Designing a minibinder for an Activator of Hsp90 ATPase homologue domain

The target is an Activator of Hsp90 ATPase homologue 1/2-like C-terminal domain-containing protein from the Terrabacteria group, and the sequence used here may be one domain of it.

Target sequence: MTSSPTIAIDQFFPYPPAHVWRALTDPGLLARWLMPNDFQLKVGHRFTFKGTPMPQVNFSGIVQCEVLNFEIERTLSYSWMDHSGENDLRSTVTWRLEPEGQGTHLFLEHSGFDPAHPLHQLSYRIMSGGWGRLVRQLAETLAADDNVPTSTDNK

Much of its binding site is a helical stretch that offers the hydrophobic L119, L122, I126, M127 and L134 alongside the polar S123 and charged R125. Loops around M54 to F59 and S84 to N87 supply most of the rest.

The binder is an 86-residue minibinder that starts as: QRFNFAEEALENPDVARDFLREHRDDFREFAAIVAERFNVEIELEPDDDDSDVRAFQLIADMGGAAASLLGLFLSFLEFFTGEGQQ

Modelled complex:
């Protein structure tokens, strides 16, 4: 039995779990820090994240996803599938929120990379470095959303 | 303005050269994977940015699955490392 490598990141945010949850589940907020999307909080809902296409190399930029499970303000899991060039990545992104004082400790796990697949190993390394940056963008989005509907933050 | 550095690299060899210099090890690993998977020869000279650009163009010109993998590779680097943003 071989375990797959798993990306694991955690970060504290000085906002209640409901606030952080909105940034993970509202399509408009998701689009600000992650990617444009048609997410809906419904188990079995299939949606996409739409990255930048590159027609010159027939790259669509599309990540195909399906909501796997959730518990309001606690956990959200969806598949993250990329079929570009027959890469055949079938992975899972899991978010977990734990109340901590007046704030939230957020955990991200991205799993399902095949250790025997060289492209998956390369993807794992690149994405491991990148999720940290994306969580910083999430922090910026949370700060802006604290001033609903508009933020006065300088970014 | 948002700037798609990866897309520009596909159309401009000087942009490609700068991009590949910043990601040389990852690109060369990617190129080796493509070479093996598609049974093609891809020449990479040590410390030679021009050979990297030639490999990049070759993979793009192969089309099909190889080109789509190049698109994925570029997208991952730009999106997850933040290059092309500032």
């Amino acid at each position: 039995m071989t375990s797959s490598p798993t990306i694991a990141i955690d970060q504290f945010f000085p906002y209640p779990p409901a606030h952080v949850w909105r940034a993970l589940t509202d399509p408009g907020l998701l689009a600000r820090w992650l990617m444009p999307n048609d997410f809906q909080l419904k188990v079995g809902h299939r949606f996409t994240f739409k990255g930048t296409p590159m027609p010159q190399v027939n790259f669509s930029g599309i990540v195909q996803c399906e909501v796997l499970n959730f518990e309001i303000e606690r956990t959200l899991s969806y598949s993250w599938m990329d079929h570009s060039g027959e890469n055949d990545l079938r992975s899972t992104v899991t978010w977990r929120l734990e109340p901590e004082g007046q704030g939230t400790h957020l955990f991200l796990e991205h799993s399902g990379f095949d250790p025997a697949h060289p492209l998956h190993q390369l993807s794992y390394r690149i994405m491991s470095g990148g999720w940290g940056r994306l969580v910083r963008q999430l922090a910026e989005t949370l700060a802006a959303d604290d001033n609903v509907p508009t933020s006065t933050d300088n970014k | 303005q948002r700037f798609n550095f990866a897309e520009e690299a596909l159309e401009n060899p000087d942009v490609a050269r700068d991009f590949l210099r910043e990601h040389r090890d990852d690109f060369r690993e990617f190129a080796a994977i493509v070479a093996e998977r598609f049974n093609v020869e891809i020449e990479l000279e040590p410390d030679d940015d021009d050979s990297d650009v030639r490999a990049f163009q070759l993979i793009a010109d192969m089309g099909g699955a190889a080109a789509s993998l190049l698109g994925l590779f570029l997208s991952f680097l730009e999106f997850f490392t933040g290059e092309g943003q500032q």

Its helix 4 runs across the site, helix 2 lies against the target's helical stretch, and helix 1 meets the target loop containing M54. All structures and binding outcomes described here are computed by a model that predicts structure, and none is measured.

What happens with L72Y, in the binder's helix 4? The design ranks better and becomes the current lead. Leucine rests against the target's F59, D82, S84 and N87, a mostly polar group. Tyrosine gives up S84, keeps the others and forms hydrogen bonds to the target's N87 and S123. A ring tipped with a hydroxyl probably suits this mixed environment better than a purely hydrocarbon side chain.

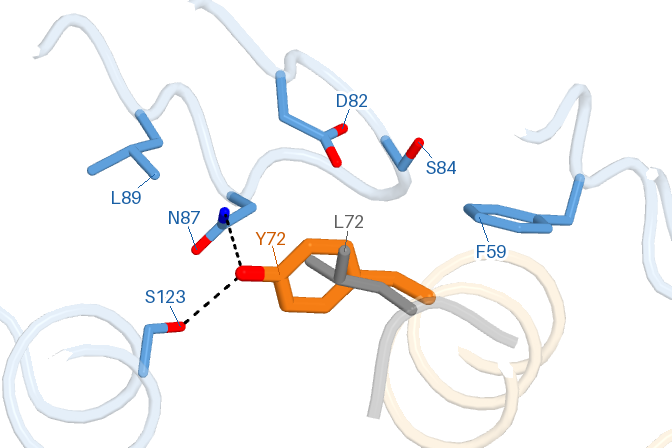
L72Y is shown with the old side chain in gray, the new one in orange and target residues, including F59, D82, N87 and S123, in blue. Here and below, any dashes link polar atoms that lie close in one sampled model; only those that persist from model to model count as bonds in the text.

Does T81S, at the end of helix 4, make a difference? It is predicted to be neutral and is not kept. Threonine and serine both only graze the target's R133, so the methyl group that distinguishes them seems to have little to do.

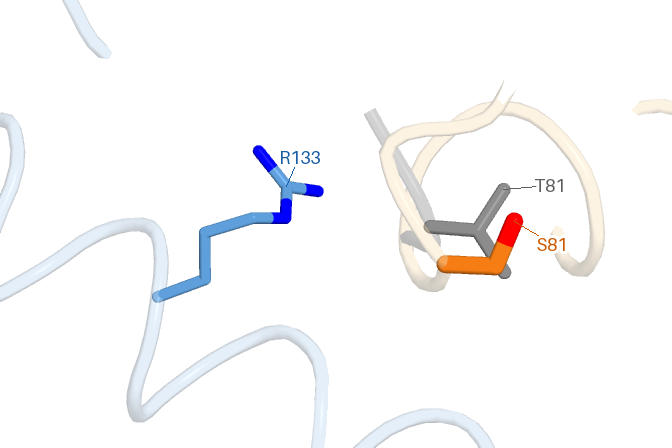
T81S is shown beside the target's R133.

How does the binder fare with D26Q in helix 2? Computed binding stays about level, and the current lead stands. Aspartate forms a salt bridge with the target's R125 and touches I126, whereas glutamine merely brushes the target's L122 and I126. Losing the charge at so little cost suggests that this salt bridge is dispensable.

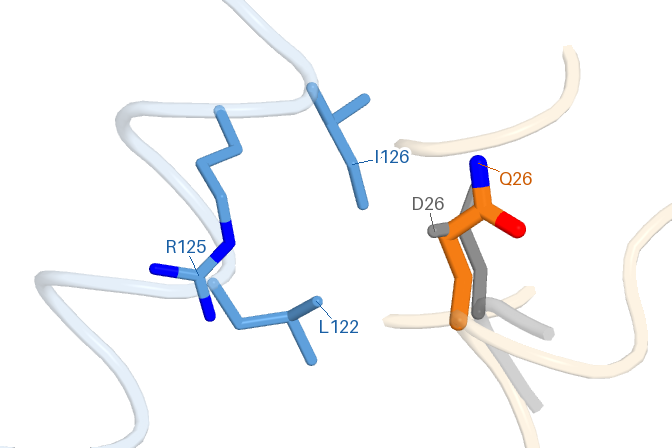
D26Q is shown with the target's L122, R125 and I126.

What about D26Y at the same position? Computed binding goes up, and the edit joins L72Y in the current lead. Tyrosine also gives up the salt bridge, but it settles against the target's L122 and I126, and the binder's F30 regains contact with L122. Since glutamine removes the charge without benefit, the gain probably comes from covering this hydrophobic patch.

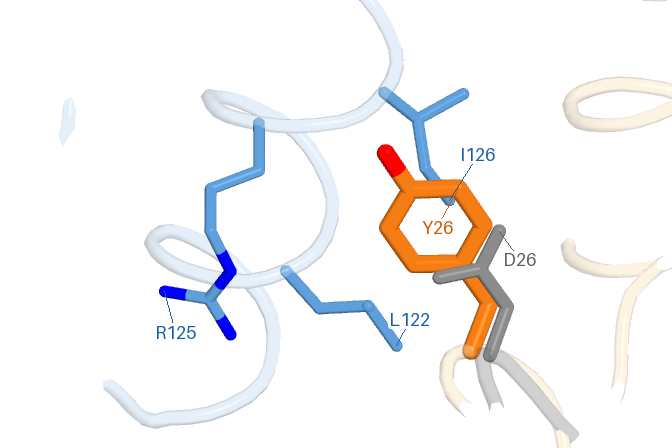
D26Y appears alongside the target's L122, R125 and I126.

What does A65P do, early in helix 4? It is predicted to be harmless, though it brings no gain and is set aside. Alanine touches the target's G85, and proline touches the neighboring E86 instead. Proline often disrupts a helix but is more easily accommodated near the start of one, which may explain the tolerance.

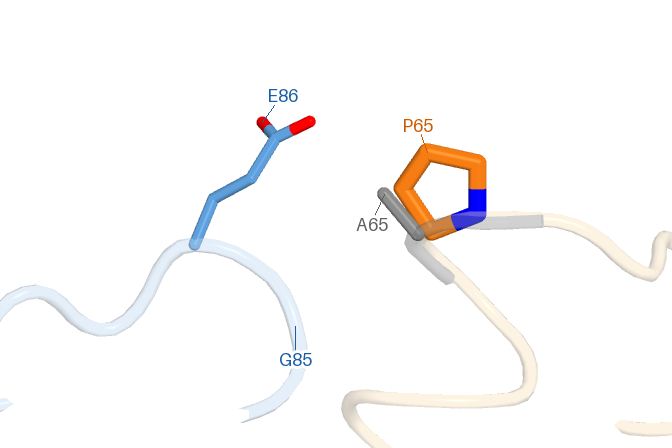
A65P is shown near the target's G85 and E86.

Does shortening a helix 2 side chain with I33V matter? The design ranks worse, so isoleucine stays. Both residues contact the target's P118 and L119, so the partners alone do not explain the drop. Valine is smaller by a carbon and less inclined to form a helix, and either property could contribute.

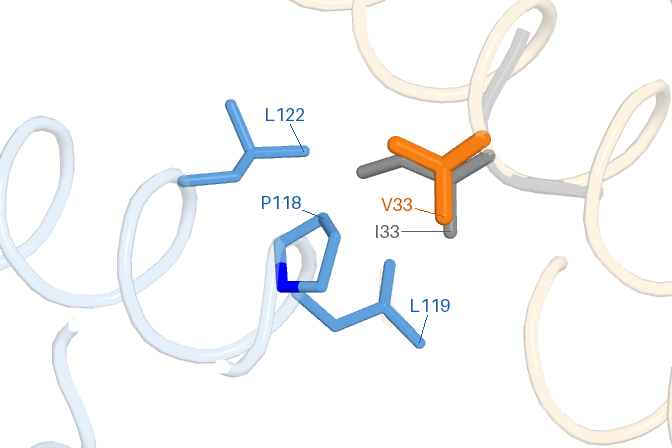
I33V is shown with the target's P118, L119 and L122.

What follows from F80Y, which adds a hydroxyl in helix 4? Computed binding goes down sharply, and the edit is discarded. Phenylalanine nestles among the target's I126, M127, G130, W131 and L134, with a backbone hydrogen bond to R133. Tyrosine retains only I126. The pocket likely has no room for a hydroxyl, or no partner to compensate for stripping away its water.

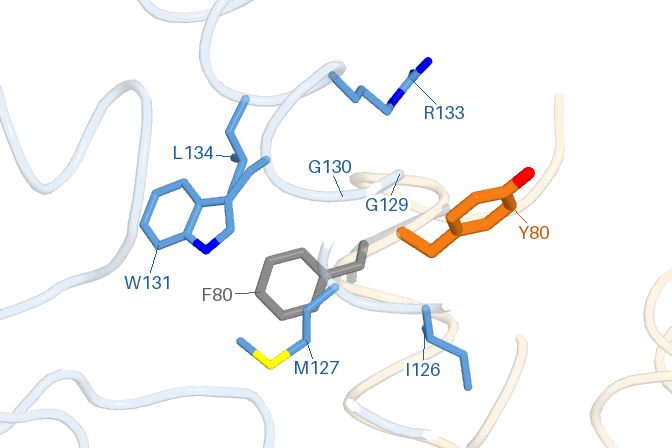
F80Y is shown amid target residues including I126, M127, G130, W131 and L134.

How does E29Y in helix 2 turn out? It is predicted to be strongly deleterious and is not kept. Glutamate lies against the target's L122 and forms a salt bridge with R125. Tyrosine still touches both but cannot pair with the charge. With the binder's D26 already replaced, this removes the remaining salt bridge to R125, a plausible reason for so large a loss.

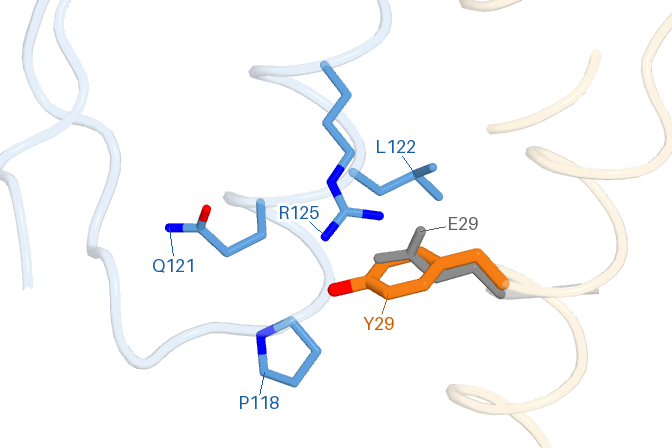
E29Y is shown with the target's P118, Q121, L122 and R125.

What is the effect of F76H in helix 4? The design ranks about the same, leaving the current lead in place. Phenylalanine contacts the target's S123, I126 and M127, while the smaller, more polar histidine reaches only M127. Changes elsewhere, including a new salt bridge from the binder's R37 to the target's E86, may offset this, or the larger ring may simply be unnecessary.

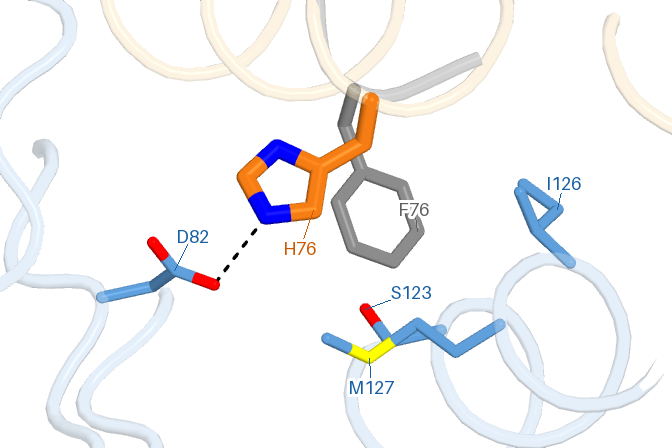
F76H appears with the target's D82, S123, I126 and M127.

Does A65S, a small polar replacement in helix 4, change anything? It is predicted to be neutral, and alanine remains. Serine keeps the contact with the target's G85 and adds E86, while the binder's F30 loses touch with the target's L122. An extra contact at the edited position evidently need not improve the whole design.

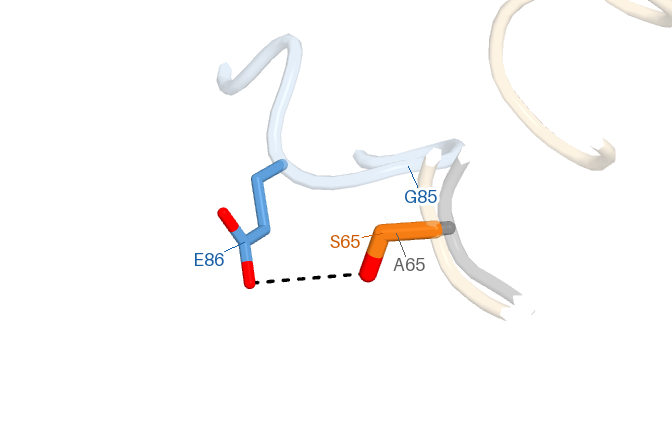
A65S is shown next to the target's G85 and E86.

What happens when Y26W enlarges the ring in helix 2? Computed binding goes down, so tyrosine is retained. Tyrosine spans the target's L122 and I126, but tryptophan touches only L122, and the binder's nearby F30 loses the target's L119. The patch seems to favor a particular shape, which the bulkier ring matches less well.

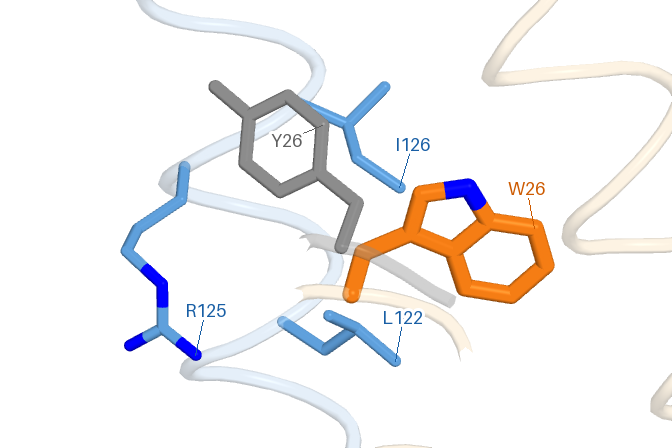
Y26W is shown with the target's L122, R125 and I126.

How does F76L in helix 4 compare with the current lead? It is predicted to be beneficial and is carried forward with L72Y and D26Y. Leucine meets the same target residues as phenylalanine, S123, I126 and M127, so the partners do not account for the gain. It may fit them more comfortably while preserving the packing that histidine loses. The hydrogen bond from the binder's Y72 to the target's N87 also reappears, but it does so in unimproved variants too.

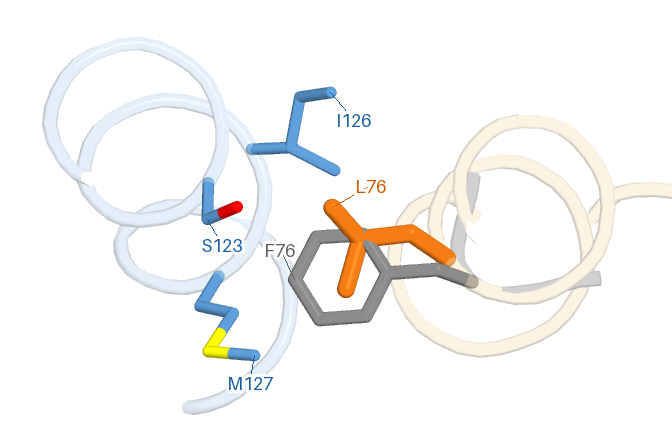
F76L is shown beside the target's S123, I126 and M127.

What does F30K do in helix 2? The design ranks far worse, and phenylalanine stays. The ring lies against the target's L119 and L122. With lysine, the binder cannot be placed reliably on the target, so no new contacts can be described. A charged side chain is presumably a poor substitute against these leucines, particularly near the target's positive R125.

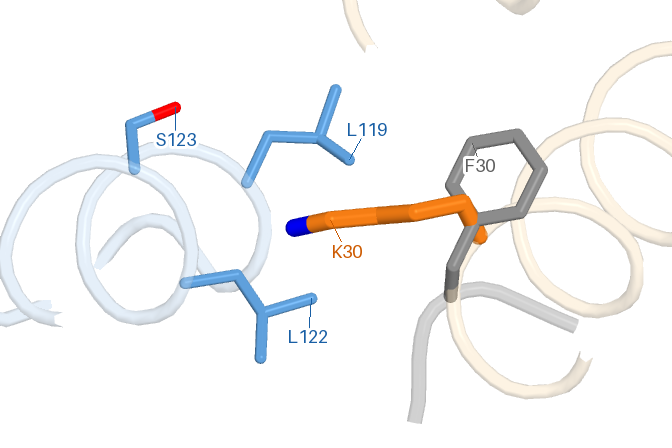
The site of F30K is shown with the target's L119, L122 and S123.

What about a large side chain early in helix 4, with A65F? Computed binding is essentially unchanged, and the edit is left out. In the current lead, alanine touches the target's G85 and E86, while phenylalanine touches only G85. Proline, serine and phenylalanine all rank much like alanine, suggesting that this position asks little of its side chain.

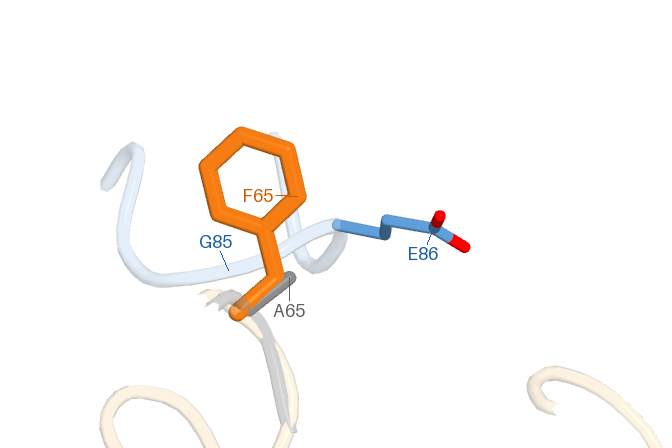
A65F appears near the target's G85 and E86.

Does E29D, a shorter acid in helix 2, alter the picture? It is predicted to be harmless but offers no advantage, so glutamate remains. Aspartate loses contact with the target's L122 yet holds the salt bridge to R125. Set beside E29Y, this suggests that negative charge matters more here than length or packing.

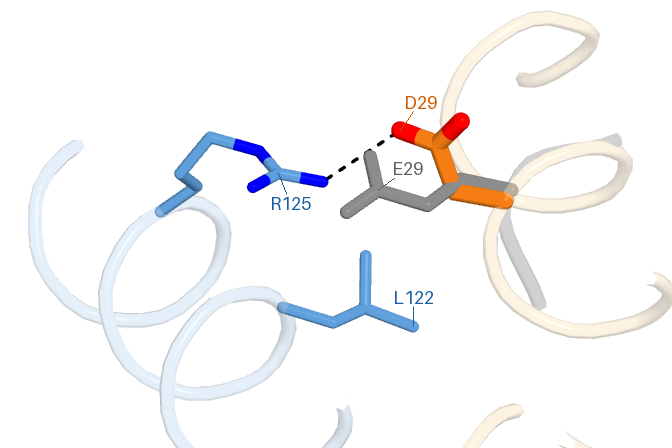
E29D is shown with the target's L122 and R125.

How does L77I in helix 4 fare? It ranks level with the current lead and is not adopted. Leucine and isoleucine both rest against the target's I126, which apparently accepts either branching pattern in a hydrophobic side chain of this size.

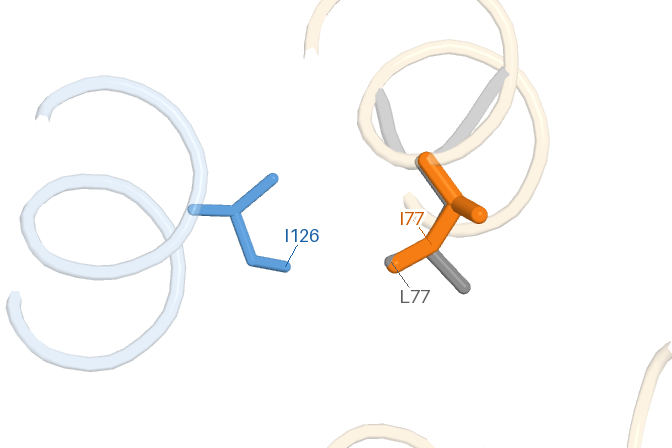
L77I is shown beside the target's I126.

What comes of G82A, in the loop after helix 4? The edit is predicted to be neutral, and glycine stays. Either residue makes only glancing contact with the target's R133. Like its neighbor at binder position 81, this spot seems too peripheral for a methyl group to matter.

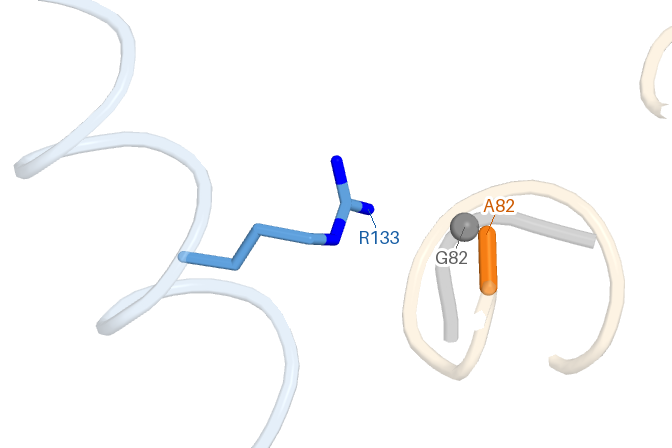
G82A appears next to the target's R133.

Does L10M in helix 1 shift the result? Computed binding hardly moves, so the current lead is unchanged. Leucine sits against the target's M54, Q56 and V57, whereas methionine only skims Q56 and V57. The binder's S68 also loses hydrogen bonds to the backbone of the target's V57 and N58. The contacts do not explain why these losses cost so little.

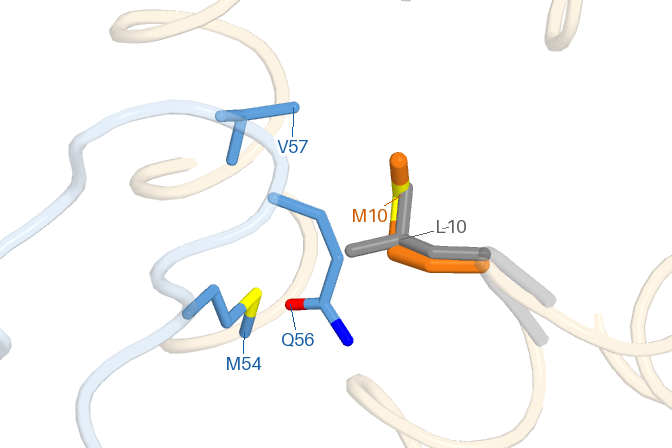
L10M is shown with the target's M54, Q56 and V57.

The best design overall is D26Y/L72Y/F76L, which ranks far better than the start and has a confidently predicted interface.

Its sequence is: QRFNFAEEALENPDVARDFLREHRDYFREFAAIVAERFNVEIELEPDDDDSDVRAFQLIADMGGAAASLLGYFLSLLEFFTGEGQQ

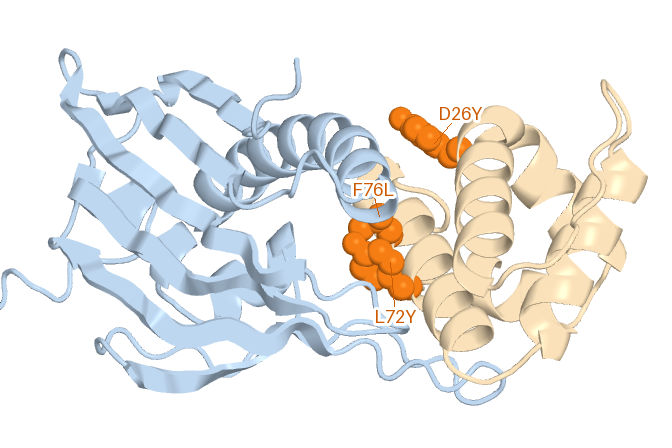
The whole final complex is shown with the target in pale blue, the binder in pale orange and the D26Y/L72Y/F76L side chains as orange spheres.

For this target, the predictions favor a binder that covers the hydrophobic helical stretch with side chains of well-matched size. On binder helix 4, that means F80 in the pocket by the target's M127, W131 and L134, and L76 against the target's I126 and M127. On binder helix 2, it means Y26, F30 and I33 across the target surface from P118 to I126.

Polar groups are favored where the target offers a partner. Tyrosine at binder position 72 reaches the target's N87 and S123, and either glutamate or aspartate at position 29 pairs with the target's R125. Binder positions 10, 65, 77, 81 and 82 tolerate the replacements tried without predicted gain.

The predictions argue against adding a hydroxyl at binder position 80, putting lysine at 30 or trading the acid at 29 for an aromatic ring, and less strongly against enlarging 26 to tryptophan or trimming 33 to valine. Tyrosine is predicted to be helpful at 26 and 72 but very harmful at 29 and 80, so each side chain is best chosen for the particular patch of target it faces.